The target is a His-Me finger endonuclease from Homburgvirus.

Target sequence: MAKARDILDAKKWTEIRDFRRYSINRDGEVANNITGHLLKVSFAPRLGYTVKLVDDTSNLQQVVKLADLLARTFVPSVLGATQVVFIDGDKKNLDLNNLEYRL

Starting nanobody, numbered sequentially along the chain: EVKLVESGGGLVQPGGSLRLSCAASGSISSYRIMGWYRQTPGKQRDLVADIFSDGIKSYGDSVKGRFTISRDNTKNTVYLQMNSLKPEDTAVYYCYGYSSDFQAYWGQGTQVTVSS

Modelled complex:
């Protein structure tokens, strides 16, 4: 049986800026780099999918939108834009082509 | 082979102090993060403290203000100064290092017991 770490190593993982204990892949999975475990993903109608991460500097657990993590990691930035929107309006659609920055 | 070796655990009375050390040896030249988790029987490991190579520190809520983490990057060694110890701090303390090669390594653990 492949260990959880071996499975993580087979995928293209990118360390998350400001949350360097964690990595994310293009499928929207988030892993703890220290333990090798995938994080639990929650869904709320107003927020969409979320994960709980410990920030590098604050030492506090934060609820972070999965769409924001995907966009800041894999979607080209737009100068002055910080808002990520779902092009089709569906917060369950995390396809990278459905995410864009908007002023 | 990479080895992380903890030292400094033991039995101490409430209000006392202990200093844990963990030295990493082997082929890894640097660690992005070094730190400590602890585990009580029947529970998952909890973050106690860790420190990034750039000096950013994090502490678990239950140890803030009582524990101090530090590291010596030239020796790949991390230290945990534990003051004002409480019975609730009783646990096995595990050192870990997250290497420059993006691999996590764990020590064997050292027992800390706080009891009168």
């Amino acid at each position: 049986m492949a260990k959880a770490r071996d499975i993580l190593d087979a995928k293209k993982w990118t360390e998350i800026r400001d949350f360097r204990r964690y990595s994310i892949n293009r499928d929207g999975e988030v892993a703890n780099n220290i333990t090798g475990h995938l994080l639990k993903v929650s869904f709320a109608p107003r927020l969409g999918y979320t994960v709980k991460l410990v920030d590098d500097t604050s030492n506090l657990q934060q609820v972070v939108k999965l769409a924001d993590l995907l966009a800041r990691t894999f979607v080209p930035s737009v100068l002055g834009a910080t808002q990520v929107v779902f092009i089709d309006g569906d917060k369950k659609n995390l396809d990278l082509n459905n995410l864009e920055y908007r002023l | 082979e990479v080895k992380l070796v903890e030292s400094g655990g033991g039995l101490v009375q409430p209000g006392g102090s202990l200093r844990l050390s963990c030295a990493a040896s082997g082929s890894i030249s640097s660690y992005r993060i070094m730190g400590w988790y602890r585990q009580t029987p029947g529970k998952q490991r909890d973050l106690v403290a860790d420190i990034f190579s750039d000096g950013i520190k994090s502490y678990g809520d239950s140890v803030k203000g009582r524990f101090t983490i530090s590291r010596d990057n030239t020796k790949n060694t991390v230290y945990l100064q534990m003051n004002s110890l409480k019975p609730e701090d009783t646990a096995v303390y595990y050192c870990y290092g997250y290497s420059s090669d993006f691999q996590a390594y764990w020590g064997q653990g050292t027992q800390v017991t706080v009891s009168s």

All structures and effects on binding described here are computed, and none has been measured in an experiment.

## Candidate 1: positions 32 and 56

With Arg32→His/Ile56→Leu, the modelled interface deteriorates. In the starting design, which is the first baseline, Arg32 of CDR1 forms a salt bridge with the target's Glu15, while Ile56 of CDR2 only grazes target residues Arg20, Asp56 and Thr57. The candidate cannot be placed reliably on the target. Histidine is shorter than arginine and mostly uncharged, so a lost salt bridge is a plausible cause, although the paired substitutions cannot be judged separately.

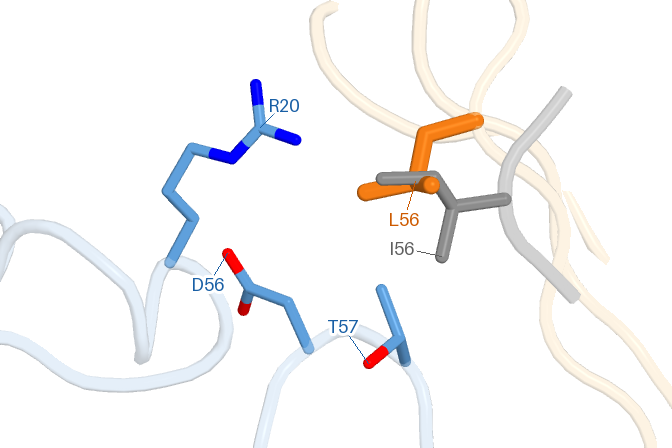
Ile56→Leu is shown near target Arg20, Asp56 and Thr57, with the old side chain gray, the new one orange and target residues blue. Only one of the repeated predictions is pictured each time, with dashes for its possible hydrogen bonds; some don't hold up in repeat predictions, and the text doesn't count them.

## Candidate 2: position 50

Asp50→Leu is expected to hurt. The CDR2 aspartate pairs with the target's Arg21, and without it the model finds no convincing binding arrangement. Leucine is of broadly similar size but offers neither charge nor hydrogen bonds, which probably leaves the arginine poorly compensated.

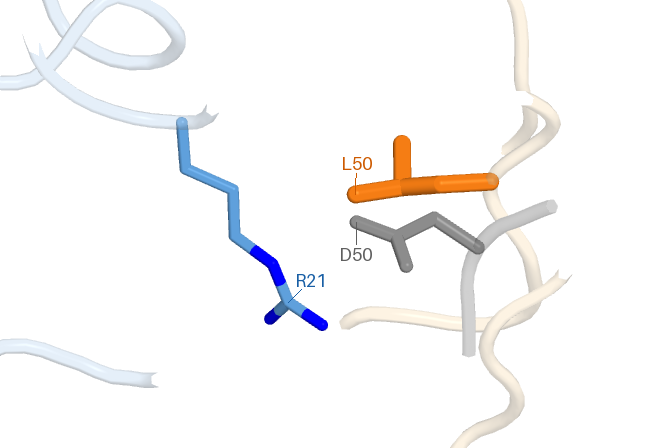
Asp50→Leu is shown with target Arg21.

## Candidate 3: position 96

Tyr96→Arg is computed to be strongly unfavorable. Tyr96, at the base of CDR3, lies against the target's Ile34, as do the nanobody's Tyr37, Tyr98, Ala104 and Trp106. The arginine variant has no dependable placement. A charged group is costly to bury, and this largely nonpolar cluster is likely a poor place for one.

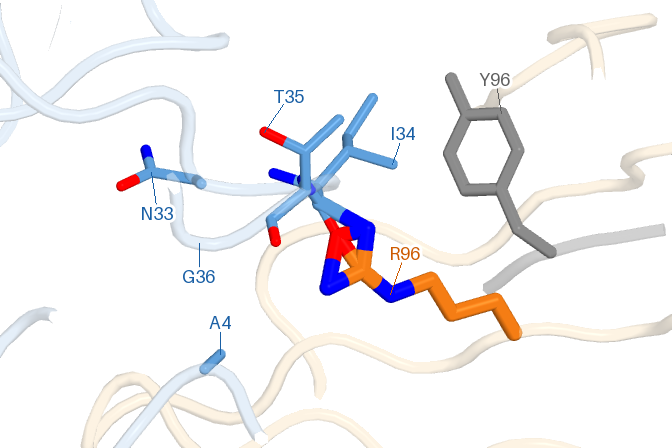
Tyr96→Arg is shown among target Ala4, Asn33, Ile34, Thr35 and Gly36.

## Candidate 4: position 32

The Arg32→Leu candidate is less likely to bind, by the model. Leucine cannot reproduce the salt bridge to target Glu15, and the position of the nanobody becomes uncertain. Because this substitution stands alone, it supports the inference that position 32 needs a positive charge.

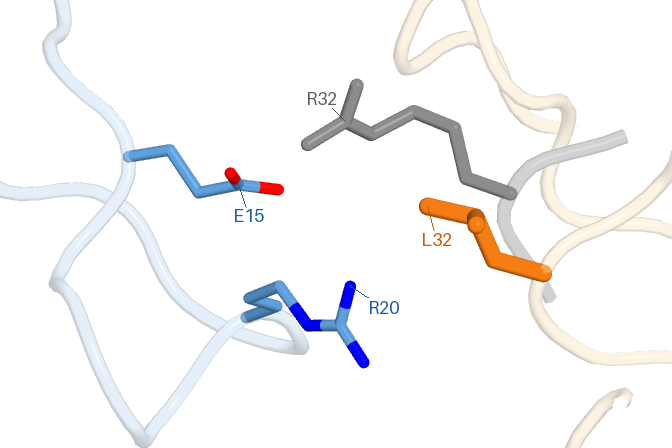
Arg32→Leu is shown with target Glu15 and Arg20.

## Candidate 5: position 58

Ser58→Glu underperforms in silico. The small CDR2 serine hydrogen-bonds to the target's Arg21. Glutamate might seem a natural partner for arginine, yet no reliable complex emerges. The longer side chain may lack room, or its charge may be unwelcome near the target's Asp55 and Asp56.

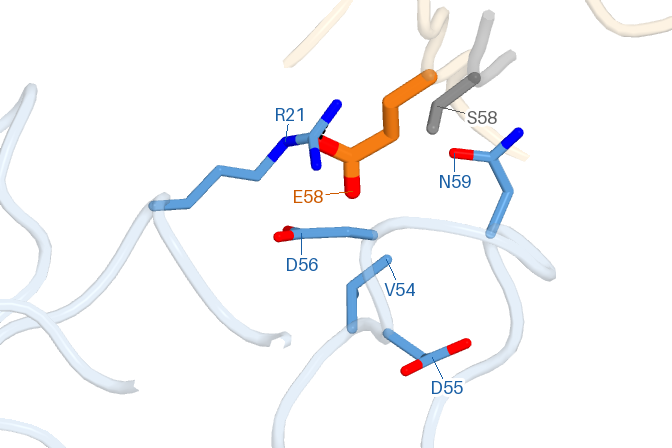
Ser58→Glu is shown with target Arg21, Val54, Asp55, Asp56 and Asn59.

## Candidate 6: position 54

Asp54→Glu improves the modelled interface. Both acids form a salt bridge from CDR2 to the target's Arg20, but glutamate reaches one methylene farther and may allow a more comfortable fit.

The surrounding contacts shift too. Framework Tyr37 now meets target Thr35, while the nanobody's Arg32 comes close to the like-charged target Arg20. The hydrogen bonds from Ser58 to target Arg21 and from the Tyr59 backbone to target Asn59 disappear. The net effect is favorable despite these apparent costs, and the Glu54 design becomes the baseline.

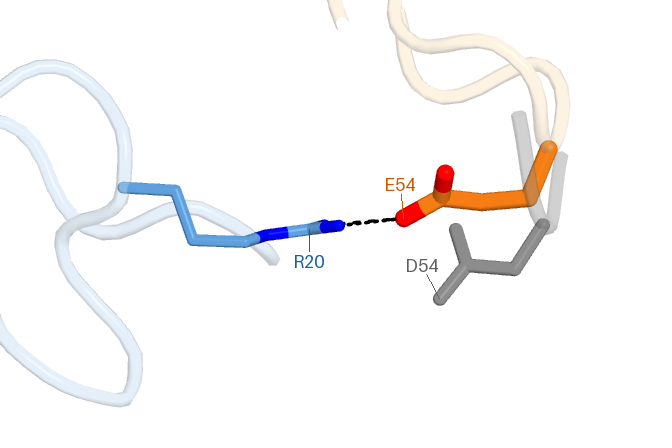
Asp54→Glu is shown with target Arg20.

## Candidate 7: position 102

Phe102→Trp leaves the prediction essentially unchanged. In the baseline, this CDR3 phenylalanine rests against target Glu15, whereas the larger tryptophan only brushes Glu15 and Arg5. Framework Trp106 gains a hydrogen bond to the backbone of target Ile34, perhaps offsetting the looser contact. Phe102 stays.

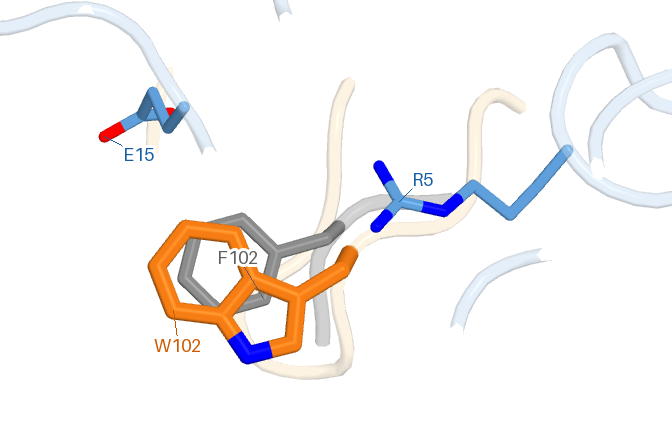
Phe102→Trp is shown with target Arg5 and Glu15.

## Candidate 8: position 56

Ile56→Leu on its own is computed to be neutral. The nanobody's isoleucine now lies against target Asp56, and leucine makes only glancing contact with Arg20, Asp56 and Thr57. Either isomer appears acceptable, so Ile56 is kept. This points to His32 as the likelier problem in candidate 1, although the baseline has since changed.

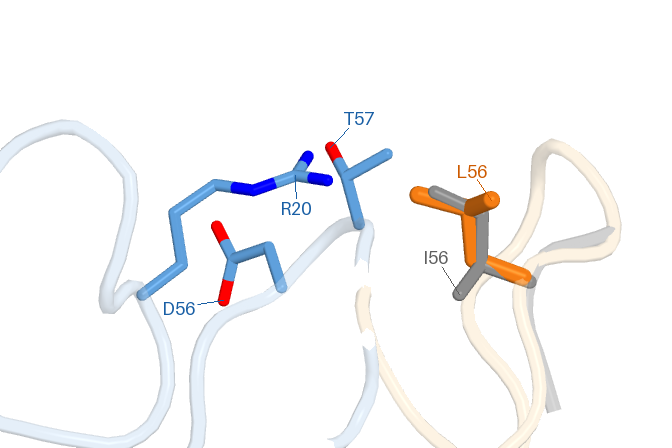
Ile56→Leu is shown with target Arg20, Asp56 and Thr57.

## Candidate 9: position 32

Arg32→Lys outperforms the baseline in silico. Lysine keeps the salt bridge to target Glu15 without arginine's close approach to target Arg20, and Trp106 gains the hydrogen bond to the target's Ile34 backbone. Taken with the histidine and leucine variants, this suggests that the charge is needed but is better carried by a compact amino group that stays clear of the neighboring positive charge. Lys32 joins Glu54 in the baseline.

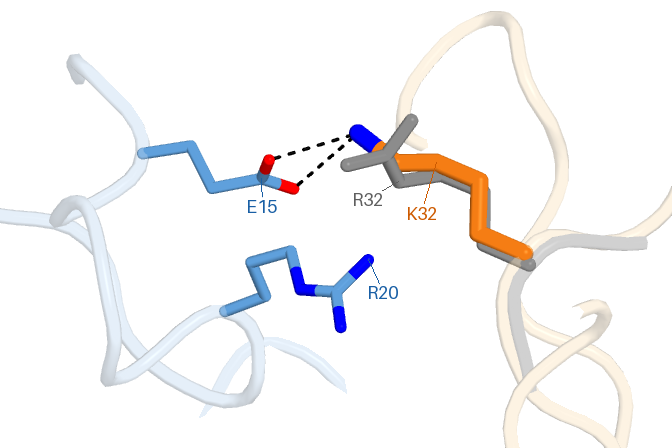
Arg32→Lys is shown with target Glu15 and Arg20.

## Candidate 10: positions 58 and 98

Ser58→Trp/Tyr98→His makes binding much less likely, by the model. In the baseline, Ser58 hydrogen-bonds to target Asn59, and Tyr98 of CDR3 lies along target Asn33 while hydrogen-bonding to both Asn33 and Glu15. The candidate has no trustworthy docked structure. Tryptophan may crowd the space that serine occupied, and histidine may be too short to replace tyrosine, but the blame cannot be divided.

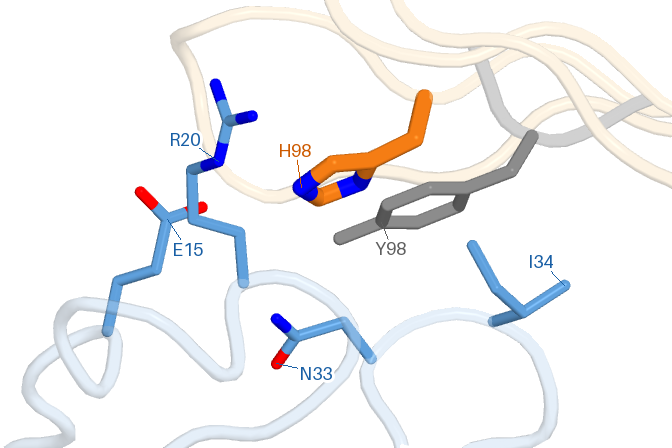
Tyr98→His is shown with target Glu15, Arg20, Asn33 and Ile34.

## Candidate 11: position 56

Ile56→Thr is computed to be unfavorable. In this baseline the isoleucine only skims target Arg20, Asp56 and Thr57, and threonine keeps the last two of these light contacts. So small a difference hardly explains the result. Since leucine is tolerated, a larger nonpolar side chain may be preferred here.

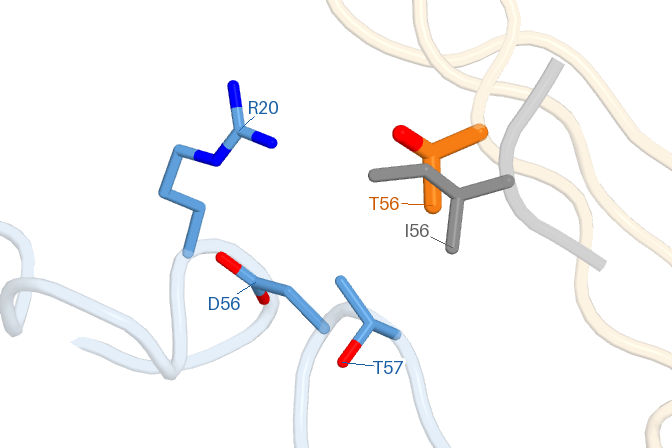
Ile56→Thr is shown with target Arg20, Asp56 and Thr57.

## Candidate 12: position 96

The modelled interface deteriorates with Tyr96→Gln. Glutamine still contacts target Ile34, but other nanobody residues lose their hold: Tyr37 on Thr35, Phe102 on Glu15, and Trp106 on the Ile34 backbone. As with arginine, a flexible polar side chain seems a poor replacement for a ring that may support the whole cluster.

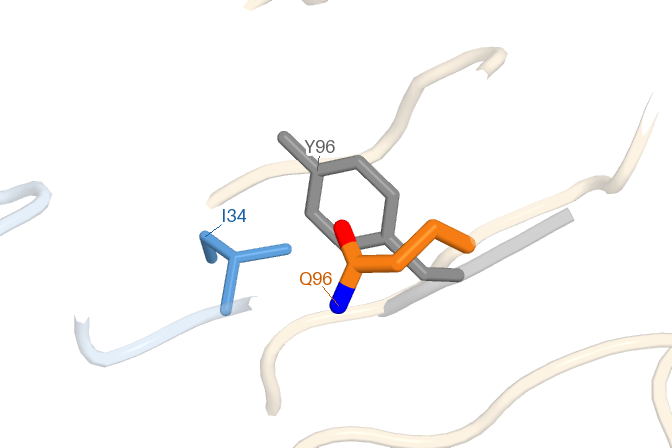
Tyr96→Gln is shown with target Ile34.

## Candidate 13: positions 58 and 96

Ser58→Gly/Tyr96→Trp is expected to help. Glycine gives up serine's hydrogen bond to target Asn59 and has only slight contact with Asn59 and Arg21, but the backbone of neighboring Tyr59 regains its own bond to Asn59. Trp96 keeps the contact with target Ile34, while Tyr37 loses touch with that residue and Phe102 leaves target Glu15.

Removing the side chain at 58 may let CDR2 settle closer, and the broader ring at 96 may cover Ile34 better. Neither can be credited alone, and both enter the baseline.

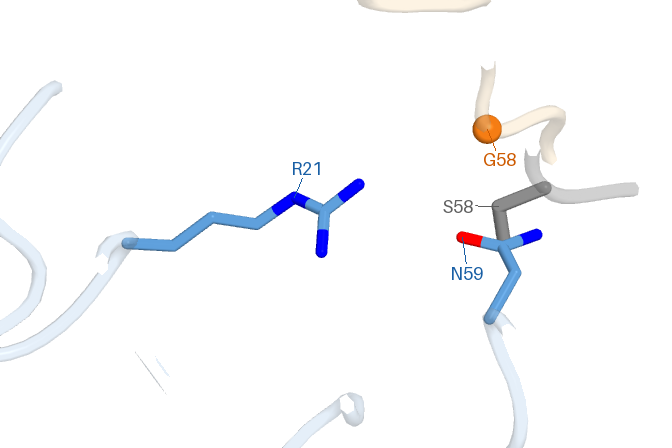
Ser58→Gly is shown with target Arg21 and Asn59.

## Candidate 14: positions 54 and 96

Glu54→Asp/Trp96→Tyr, which restores two starting residues, underperforms in silico. Asp54 still pairs with target Arg20, and Tyr96 still meets target Ile34. However, Tyr98 gains contact with Ile34 while losing its hydrogen bonds to target Glu15 and Asn33, and Trp106 loses its bond to the Ile34 backbone. Side chains can thus keep their own partners while the contacts around them suffer. Which reversal matters more is unresolved, and Glu54 and Trp96 both remain.

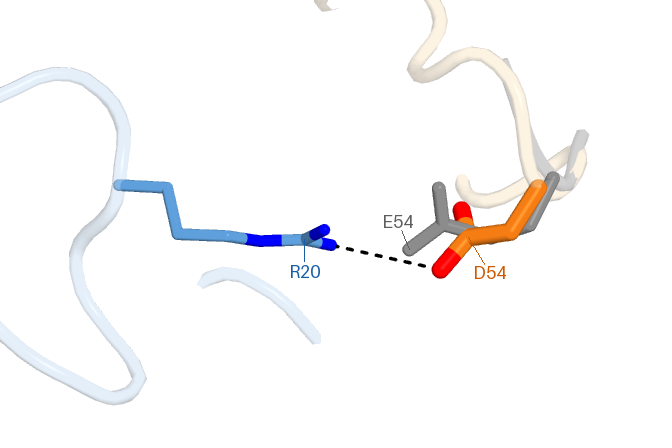
Glu54→Asp is shown with target Arg20.

## Candidate 15: position 52

Phe52→Trp is expected to hurt substantially. Both rings lie against the target's Arg20, Arg21 and Asp56, so the contacts do not explain the loss. One possibility is that the bulkier indole fits awkwardly beside the two arginines, which also serve the CDR2 salt bridges.

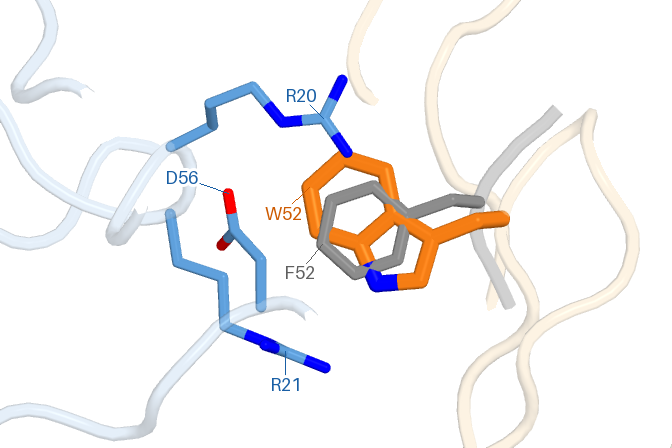
Phe52→Trp is shown with target Arg20, Arg21 and Asp56.

## Candidate 16: position 104

With Ala104→Ser, the nanobody is less likely to bind, by the model. The serine retains this CDR3 position's contact with target Ile34 and even adds a hydrogen bond to its backbone. An extra bond is not necessarily a gain: stripping water from a hydroxyl in nonpolar surroundings may cost more than the bond returns.

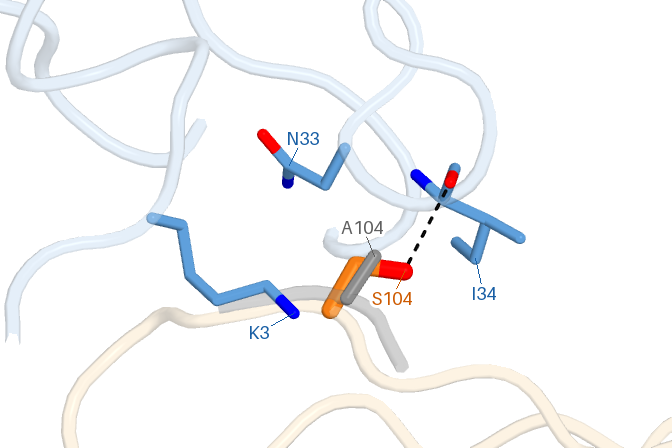
Ala104→Ser is shown with target Lys3, Asn33 and Ile34.

## Candidate 17: position 98

Tyr98→Asn is computed to be highly unfavorable, and the model cannot settle on a complex. Asparagine can form hydrogen bonds, but it probably lacks the reach to link target Glu15 and Asn33, and it has no ring to lay against the latter. This single substitution suggests that His98 could have contributed to the result for candidate 10.

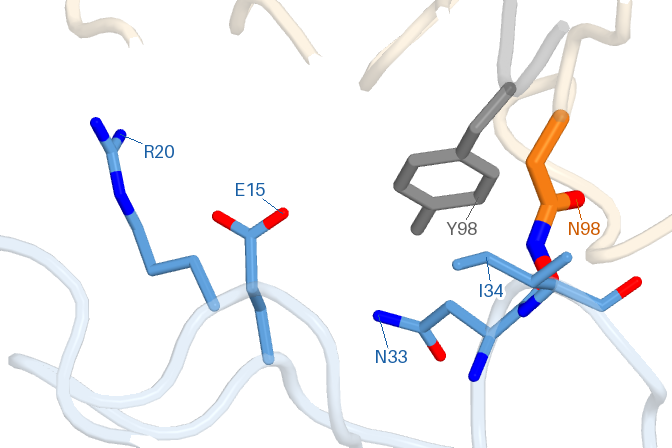
Tyr98→Asn is shown with target Glu15, Arg20, Asn33 and Ile34.

## What the predictions favor

The best design is candidate 13, which carries Arg32→Lys/Asp54→Glu/Ser58→Gly/Tyr96→Trp relative to the start. It far outperforms the starting nanobody in silico, although its predicted interface is only moderately certain.

Final sequence: EVKLVESGGGLVQPGGSLRLSCAASGSISSYKIMGWYRQTPGKQRDLVADIFSEGIKGYGDSVKGRFTISRDNTKNTVYLQMNSLKPEDTAVYYCWGYSSDFQAYWGQGTQVTVSS

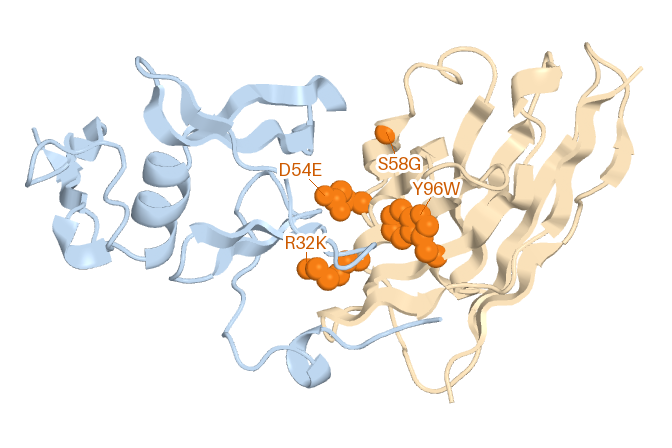
The final complex is shown with the target pale blue, the nanobody pale orange and the side chains that differ from the start as orange spheres.

At the target's charged patch, the predictions favor a matched partner for each residue: Lys32 for Glu15, Glu54 for Arg20 and Asp50 for Arg21. The nanobody's Phe52 lies against both arginines and its Ile33 against Arg21. Position 58 does best when small, with the Tyr59 backbone bonding to target Asn59.

Around the target's Asn33, Ile34 and Thr35, they favor mostly aromatic and nonpolar side chains. Trp96, Ala104 and Trp106 surround Ile34, Tyr37 meets Thr35, and Tyr98 links Asn33 to Glu15. Positions 56 and 102 tolerate similar hydrophobic replacements.

The changes to avoid, by the model, are removing the charge at 32 or 50, enlarging 52 or 58, shortening Tyr98, and replacing the residues at 56, 96 or 104 with more polar ones.